The target was pyrimidine/purine nucleoside phosphorylase from Shewanella baltica.

Target sequence: MSLLEQVSVSKKANIYFDGKVASRSVFFADGSKQTLGVVQPGEYEFSTSQGEIMEVISGRFEVLLPETTTWQEFNEGTQFELAANVSFKIRNTAIAEYCCSYL

Starting nanobody, numbered sequentially along the chain: EVQLVESGGGVVQPGRSLRLSCAASGFPISDFYMHWVRQAPGKGLEWIGNISFIGRRTYNPSLKSLVTISRDDSTNTLYLQMNSLRAEDTAIYYCARTYYAFPGMTPRYFDYWGKGTLVTVSS

Backbone model:
């Protein structure tokens, strides 16, 4: 079991796509932020305003990385990084979870 | 339009060092993941390493002790320093850019490439 320790957690969740994607914001003492997301089956487009690291916590995502045409599979325990100000897509056929770190 | 132009290749003796340059135009290299990749004769593409938009460097573990990647944002130029060159380092060296990075990525599908610069390590 992986734990985030000594963090502040926002009481209000971040809700996207009519609740199909929900995340919780987590703040560390050094001012850095992560979000912990739960994603229902579907296909979703996201964009970045800053650099991000997306880690797959449970399940599996297929990801259409920026400027690519082929979906890449990311299983539990793997991650990918994104530059700021790009768009990408994720899709999943069963409930999956992520942890996003902001750079 | 996006252009990447590598230079600094040539014939070099074993044991020597060489610095390659990649001049970028049409975009600021500080906004992207910038990569070095090489292809030895008759072999597939081998990823050497990258430098992220925040300056973090990541290297192919088999090459980590032999290479250093850097960039100069004021001249929009990416560099590859190679040390203690051996015959197996003979290859065409390319720079490339991506909007993303992940461990174990293969360079086959990178979206922008230079034309390459040939390095021949020979006595």
């Amino acid at each position: 079991m992986s734990l985030l320790e000594q963090v502040s957690v926002s009481k209000k969740a971040n809700i996207y796509f009519d609740g199909k994607v929900a995340s919780r914001s987590v703040f560390f003492a050094d001012g850095s932020k992560q979000t912990l997301g739960v994603v229902q089956p579907g296909e979703y487009e996201f964009s970045t305003s800053q650099g991000e690291i997306m880690e797959v916590i449970s399940g599996r995502f297929e990801v259409l990385l920026p400027e690519t045409t082929t979906w890449q599979e990311f299983n539990e325990g793997t991650q990918f990084e994104l530059a700021a100000n790009v768009s990408f897509k994720i899709r999943n056929t069963a409930i999956a979870e992520y942890c996003c770190s902001y750079l | 339009e996006v252009q990447l132009v590598e230079s600094g290749g040539g014939v070099v003796q074993p044991g020597r060092s060489l610095r390659l340059s990649c001049a970028a135009s049409g975009f600021p290299i500080s906004d992207f993941y910038m990569h070095w990749v090489r292809q030895a004769p008759g072999k597939g593409l081998e990823w050497i390493g990258n430098i992220s938009f925040i300056g973090r460097r990541t290297y192919n573990p088999s090459l980590k002790s032999l290479v250093t990647i850097s960039r100069d944002d004021s001249t929009n130029t990416l560099y590859l320093q190679m040390n203690s060159l051996r015959a197996e380092d003979t290859a065409i060296y390319y720079c490339a850019r991506t909007y993303y990075a992940f461990p174990g990525m293969t360079p086959r599908y990178f979206d922008y490439w230079g034309k390459g610069t040939l390095v021949t390590v020979s006595s």

All structures and binding outcomes described here were computed, and none was measured.

The first mutant carried A101L in the binder's CDR3, and the modelled interaction got much weaker. A101 had formed a backbone-to-backbone hydrogen bond with target E81, whereas the leucine mutant could not be placed reliably. That bond needs no particular side chain, so the contacts did not explain the loss.

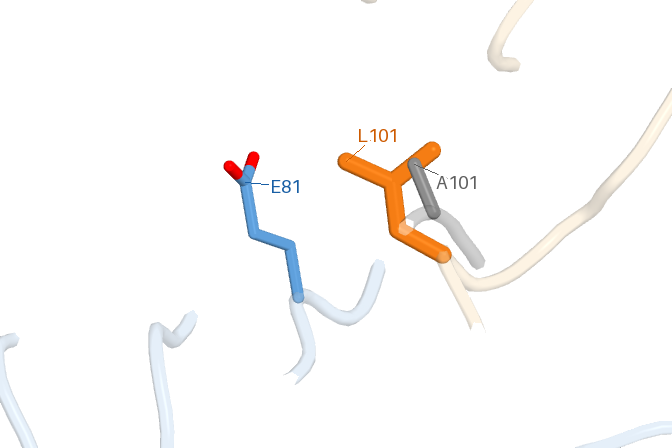
A101L near target E81, overlaid on the earlier pose, with the old side chain gray, the new one orange and the target blue. These views use one predicted model apiece and draw its polar contacts as dashes; the description keeps to bonds found in a majority of the models.

F102Q, next door in CDR3, also weakened the predicted interaction greatly. The phenylalanine had rested against target L65, F74 and F80, and with glutamine no clear binding mode emerged. A polar amide was probably a poor partner for this hydrophobic patch.

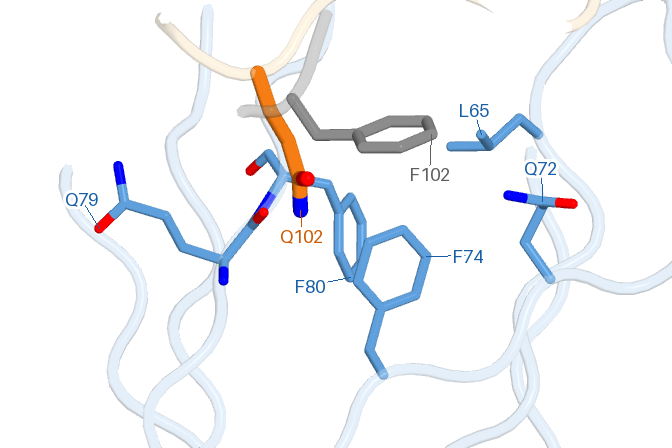
F102Q overlaid on the earlier pose, with target L65, Q72, F74, Q79 and F80.

Pairing F53T in CDR2 with Y99W in CDR3 made the modelled interaction far weaker. Binder F53 had lain against target G51, A83 and L103, while Y99 had met target P66, E67 and V86 and shared a backbone hydrogen bond with A83. The mutant had no dependable placement, and the smaller residue at 53, the larger one at 99, or both could have been responsible.

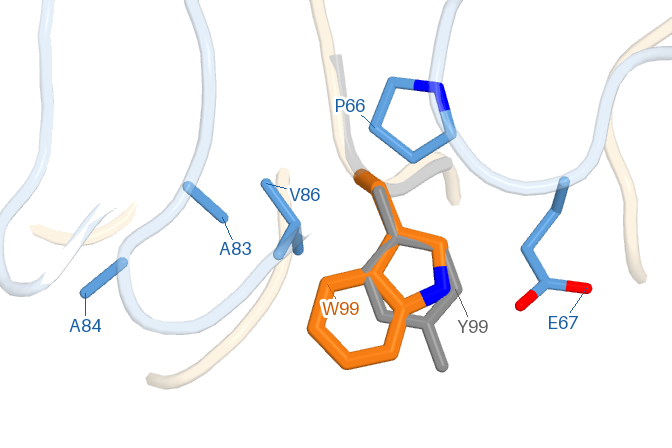
Y99W with target P66, E67, A83, A84 and V86.

With R56Q in CDR2, predicted binding fell sharply. The arginine had formed a salt bridge with target E81, which neutral glutamine cannot do. Losing it may have been why this mutant's position became uncertain. The starting design remained the running best.

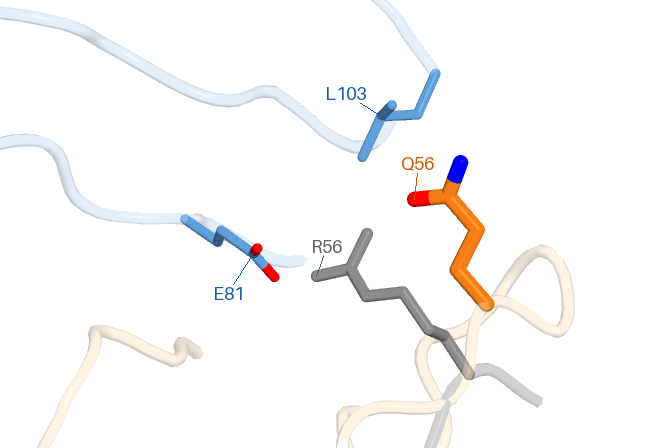
R56Q with target E81 and L103.

The next mutant combined Y33F in CDR1 with Y100F in CDR3, and the modelled interaction got stronger. Position 33 gave up its hydrogen bond to target E81 but still leaned on that residue, and now touched L82 in place of A83. Position 100 kept its contacts with target L65, P66 and T68, suggesting that its hydroxyl was dispensable. Elsewhere, binder F53 gained contact with target L82, and binder I54 with target L103. This comparison could not divide the credit, and both changes entered the running best.

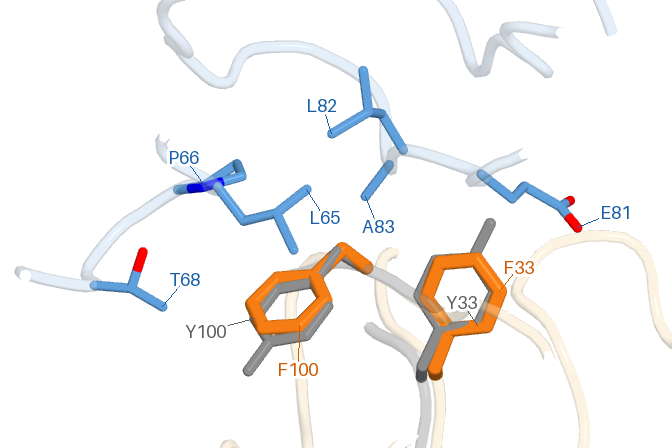
Y33F and Y100F with target L65, P66, T68, E81, L82 and A83.

On that background, F53N left the predicted interaction much weaker. The binder's ring had spanned target G51, E81, L82, A83 and L103, and the asparagine mutant found no convincing fit. A short polar side chain presumably could not cover the same surface.

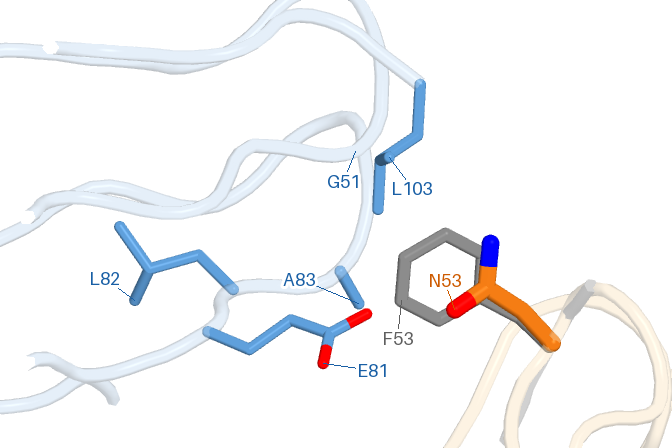
F53N overlaid on the earlier pose, with target G51, E81, L82, A83 and L103.

F33W enlarged the ring in CDR1 and brought a large drop in modelled binding. F33 had fitted against target E81 and L82, but with tryptophan the binder's placement was unreliable. The double ring may have been too bulky for the space beside this target strand.

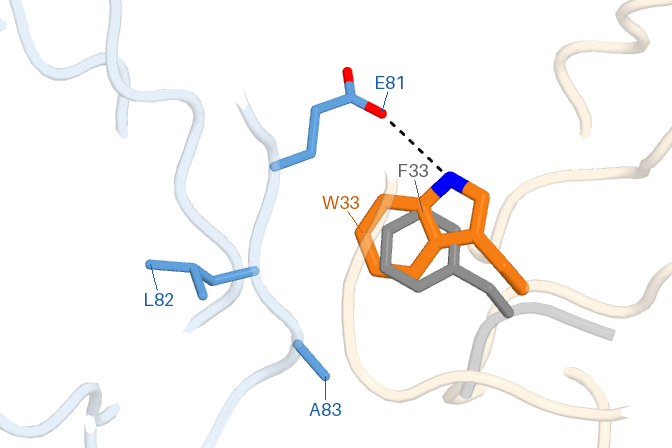
F33W with target E81, L82 and A83.

Y99L in CDR3 strengthened the modelled interaction. Leucine preserved the tyrosine's contacts with target P66, E67 and V86, along with the backbone hydrogen bond to A83. A compact aliphatic group may have suited the proline and valine better, although the contacts showed no obvious gain: binder I54 lost touch with target L103, and binder D111 came close to the similarly charged target E67. The change was carried forward.

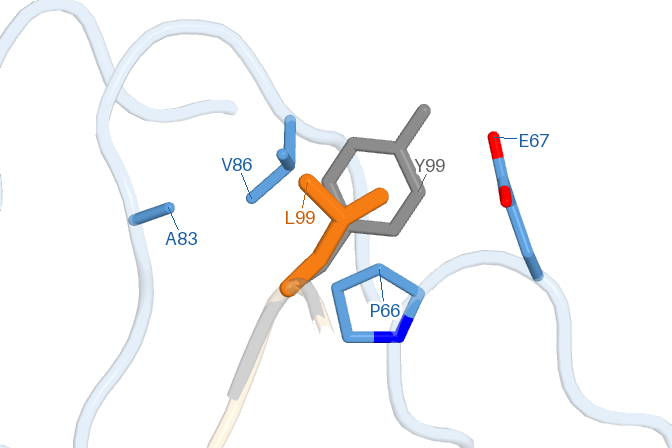
Y99L with target P66, E67, A83 and V86.

Two CDR3 changes, F100P and Y109D, together made predicted binding far weaker. Binder F100 had covered target L65, P66 and T68, and Y109 had hydrogen-bonded to target Q72. No trustworthy arrangement was found for the mutant. Proline removes the aromatic ring and restricts the backbone, while aspartate shortens the reach and adds a charge, so either could have done the damage.

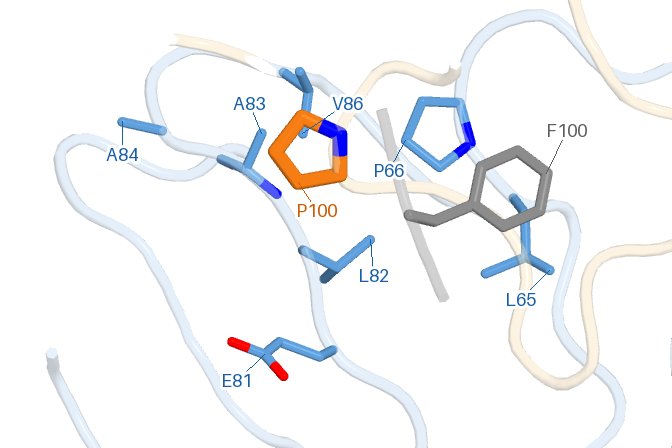
F100P overlaid on the earlier pose, with target L65, P66, E81, L82, A83, A84 and V86.

When Y109L was tried alone, the modelled interaction got stronger. The hydrogen bond to target Q72 gave way to close packing against the same residue, and binder F102 lost its own contact with Q72. Exposed hydrogen bonds compete with water, so a snug nonpolar contact may have been worth more here. This mutant became the running best.

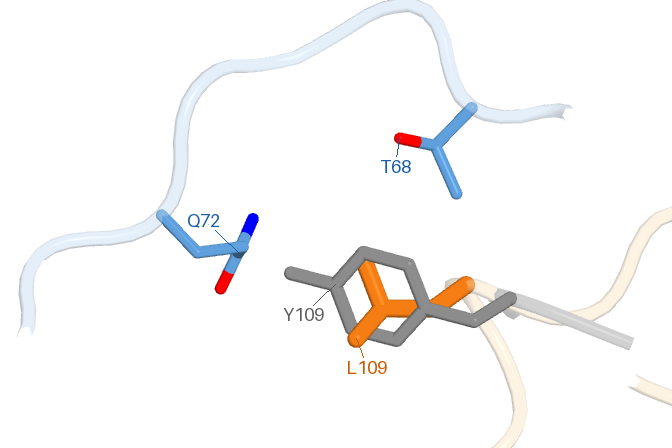
Y109L with target T68 and Q72.

R56Y in CDR2 together with A101Y in CDR3 left the predicted interaction essentially unchanged. Y56 lost the salt bridge to target E81 and made no lasting contact in its place. Y101 kept the backbone bond to E81, and binder I54 regained target L103. Despite the earlier R56Q and A101L results, then, neither the salt bridge nor a small residue at 101 was required in every setting. The contacts did not reveal why, and the pair was not kept.

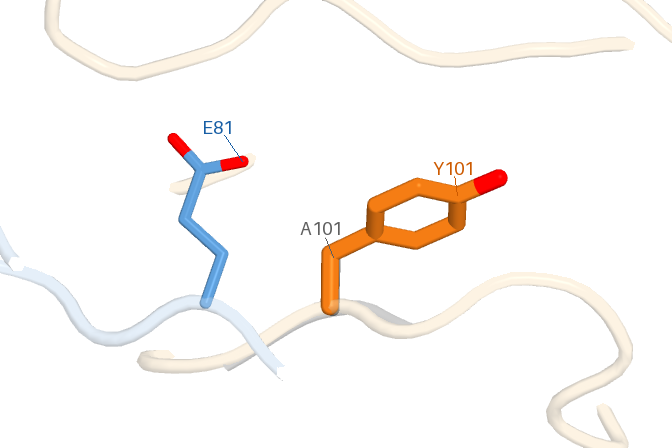
A101Y with target E81.

Y112R, at the end of CDR3, made little difference to modelled binding. The tyrosine had only grazed target E67, and arginine formed no persistent contact despite its complementary charge. An opposite charge nearby was evidently not enough to create a salt bridge. The running best retained Y112.

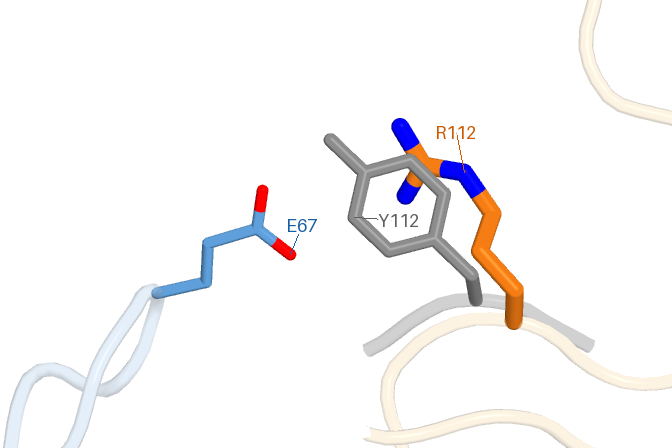
Y112R with target E67.

F33Y restored the original CDR1 residue, and the modelled interaction got weaker. The hydrogen bond to target E81 and the contact with A83 returned, while binder F53 lost its contact with target L82. This mutant isolated position 33 and supported keeping phenylalanine, perhaps because accommodating the hydroxyl disturbed the neighboring packing.

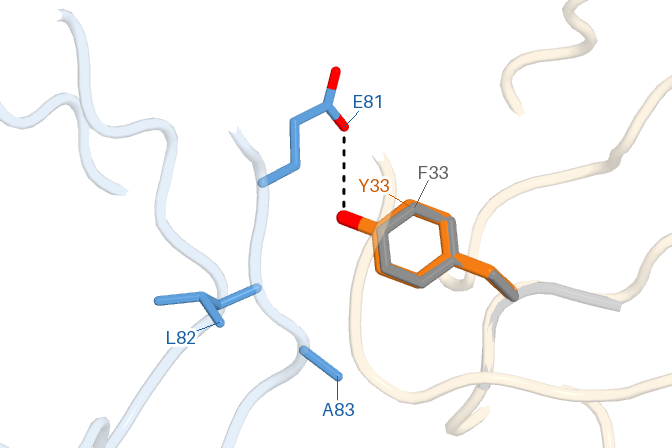
F33Y with target E81, L82 and A83.

The CDR3 change F100L weakened predicted binding greatly. Phenylalanine had sat against target L65, P66 and T68, whereas the leucine mutant had no well-defined position. Hydrophobicity alone seemed insufficient, and this target loop probably called for a broad, flat ring.

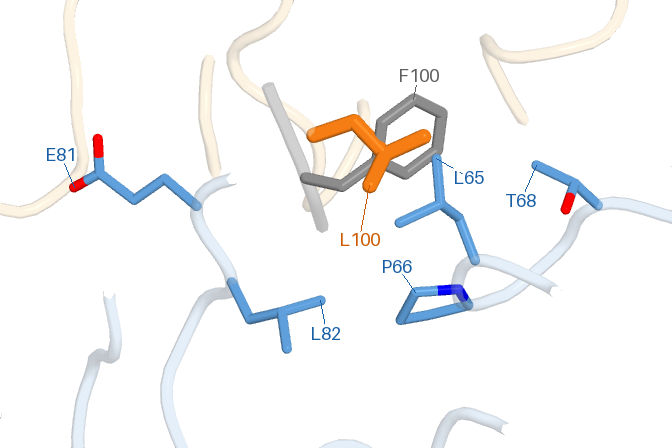
F100L overlaid on the earlier pose, with target L65, P66, T68, E81 and L82.

Combining R56Y with L99V gave a much weaker modelled interaction. The binder shifted on the target, and neither new residue held a stable contact. Gone were the salt bridge from position 56 to target E81, the packing of position 99 against target P66, E67 and V86, and its backbone bond to A83. Since R56Y had been tolerated alongside A101Y, the short, beta-branched valine was a plausible cause, but it was not tested alone.

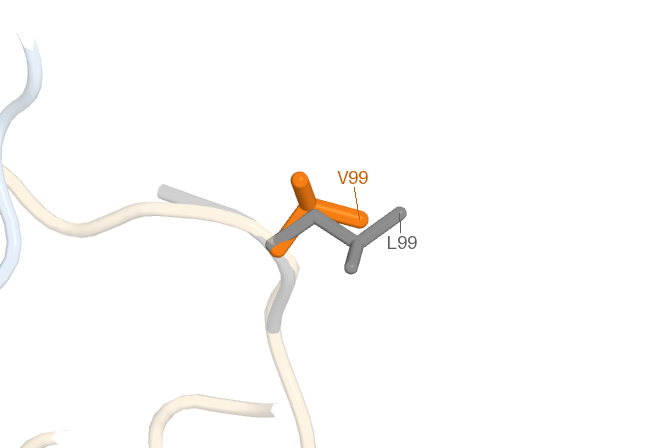
L99V, with the earlier binder overlaid on the mutant's pose.

With D111N in CDR3, the modelled interaction grew stronger. Aspartate had made only glancing contact with target E67, whereas asparagine hydrogen-bonded to that residue's backbone. The amide likely helped both by removing a negative charge near the glutamate and by supplying a hydrogen bond donor. The change joined the running best.

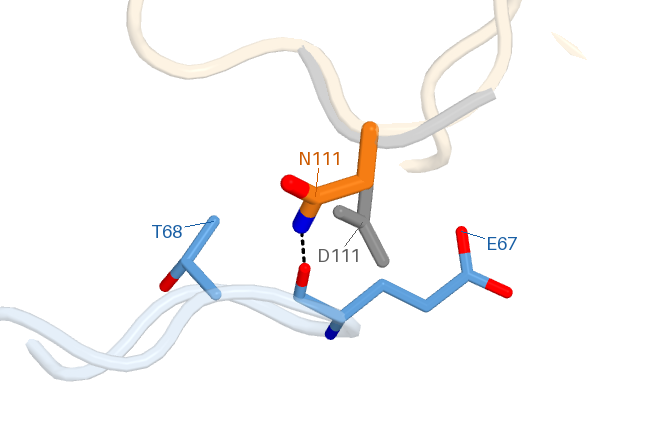
D111N with target E67 and T68.

F100D placed an acid in CDR3, and the predicted interaction became far weaker. Without the ring that had lain over target L65, P66 and T68, the binder could not be positioned with confidence. Aspartate offered little nonpolar surface and may also have been repelled by target E67, so it was not kept.

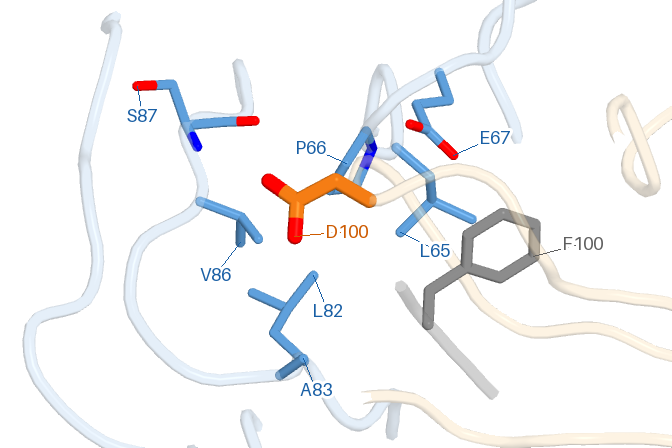
F100D overlaid on the earlier pose, with target L65, P66, E67, L82, A83, V86 and S87.

The best design overall carried Y33F, Y99L, Y100F, Y109L and D111N. Its modelled interaction was much stronger than that of the starting nanobody, and its interface was predicted with confidence.

Final sequence: EVQLVESGGGVVQPGRSLRLSCAASGFPISDFFMHWVRQAPGKGLEWIGNISFIGRRTYNPSLKSLVTISRDDSTNTLYLQMNSLRAEDTAIYYCARTLFAFPGMTPRLFNYWGKGTLVTVSS

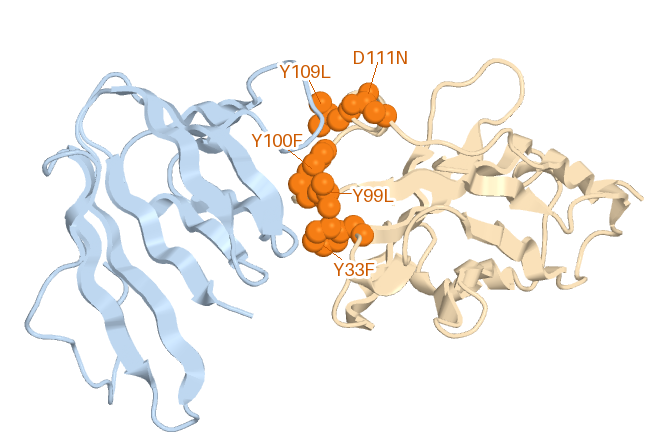
The final complex, with the target pale blue, the binder pale orange and the side chains that differ from the start as orange spheres.

Against this target, the predictions favored a hydrophobic CDR3 stretch held by backbone hydrogen bonds from binder positions 99 and 101 to target A83 and E81. They preferred leucine at 99 against target P66 and V86, an aromatic ring at 100 over target L65, P66 and T68, and phenylalanine at 102 against target L65, F74 and F80. From the other binder loops, F33 and F53 covered the region around target L82, with phenylalanine preferred to tyrosine or tryptophan at 33.

Around that core, the predictions favored leucine at binder position 109 against target Q72 and a neutral hydrogen bond donor at 111 beside target E67. In the final model, E67 also formed a salt bridge with binder R97 and touched binder Y112. Arginine at 56, paired with target E81, and alanine at 101 were the safer choices, although tyrosines at both positions together were tolerated. The changes to avoid, by these predictions, were polar replacements for the rings at 53 and 102, loss of the aromatic ring at 100, and a negative charge next to target E67.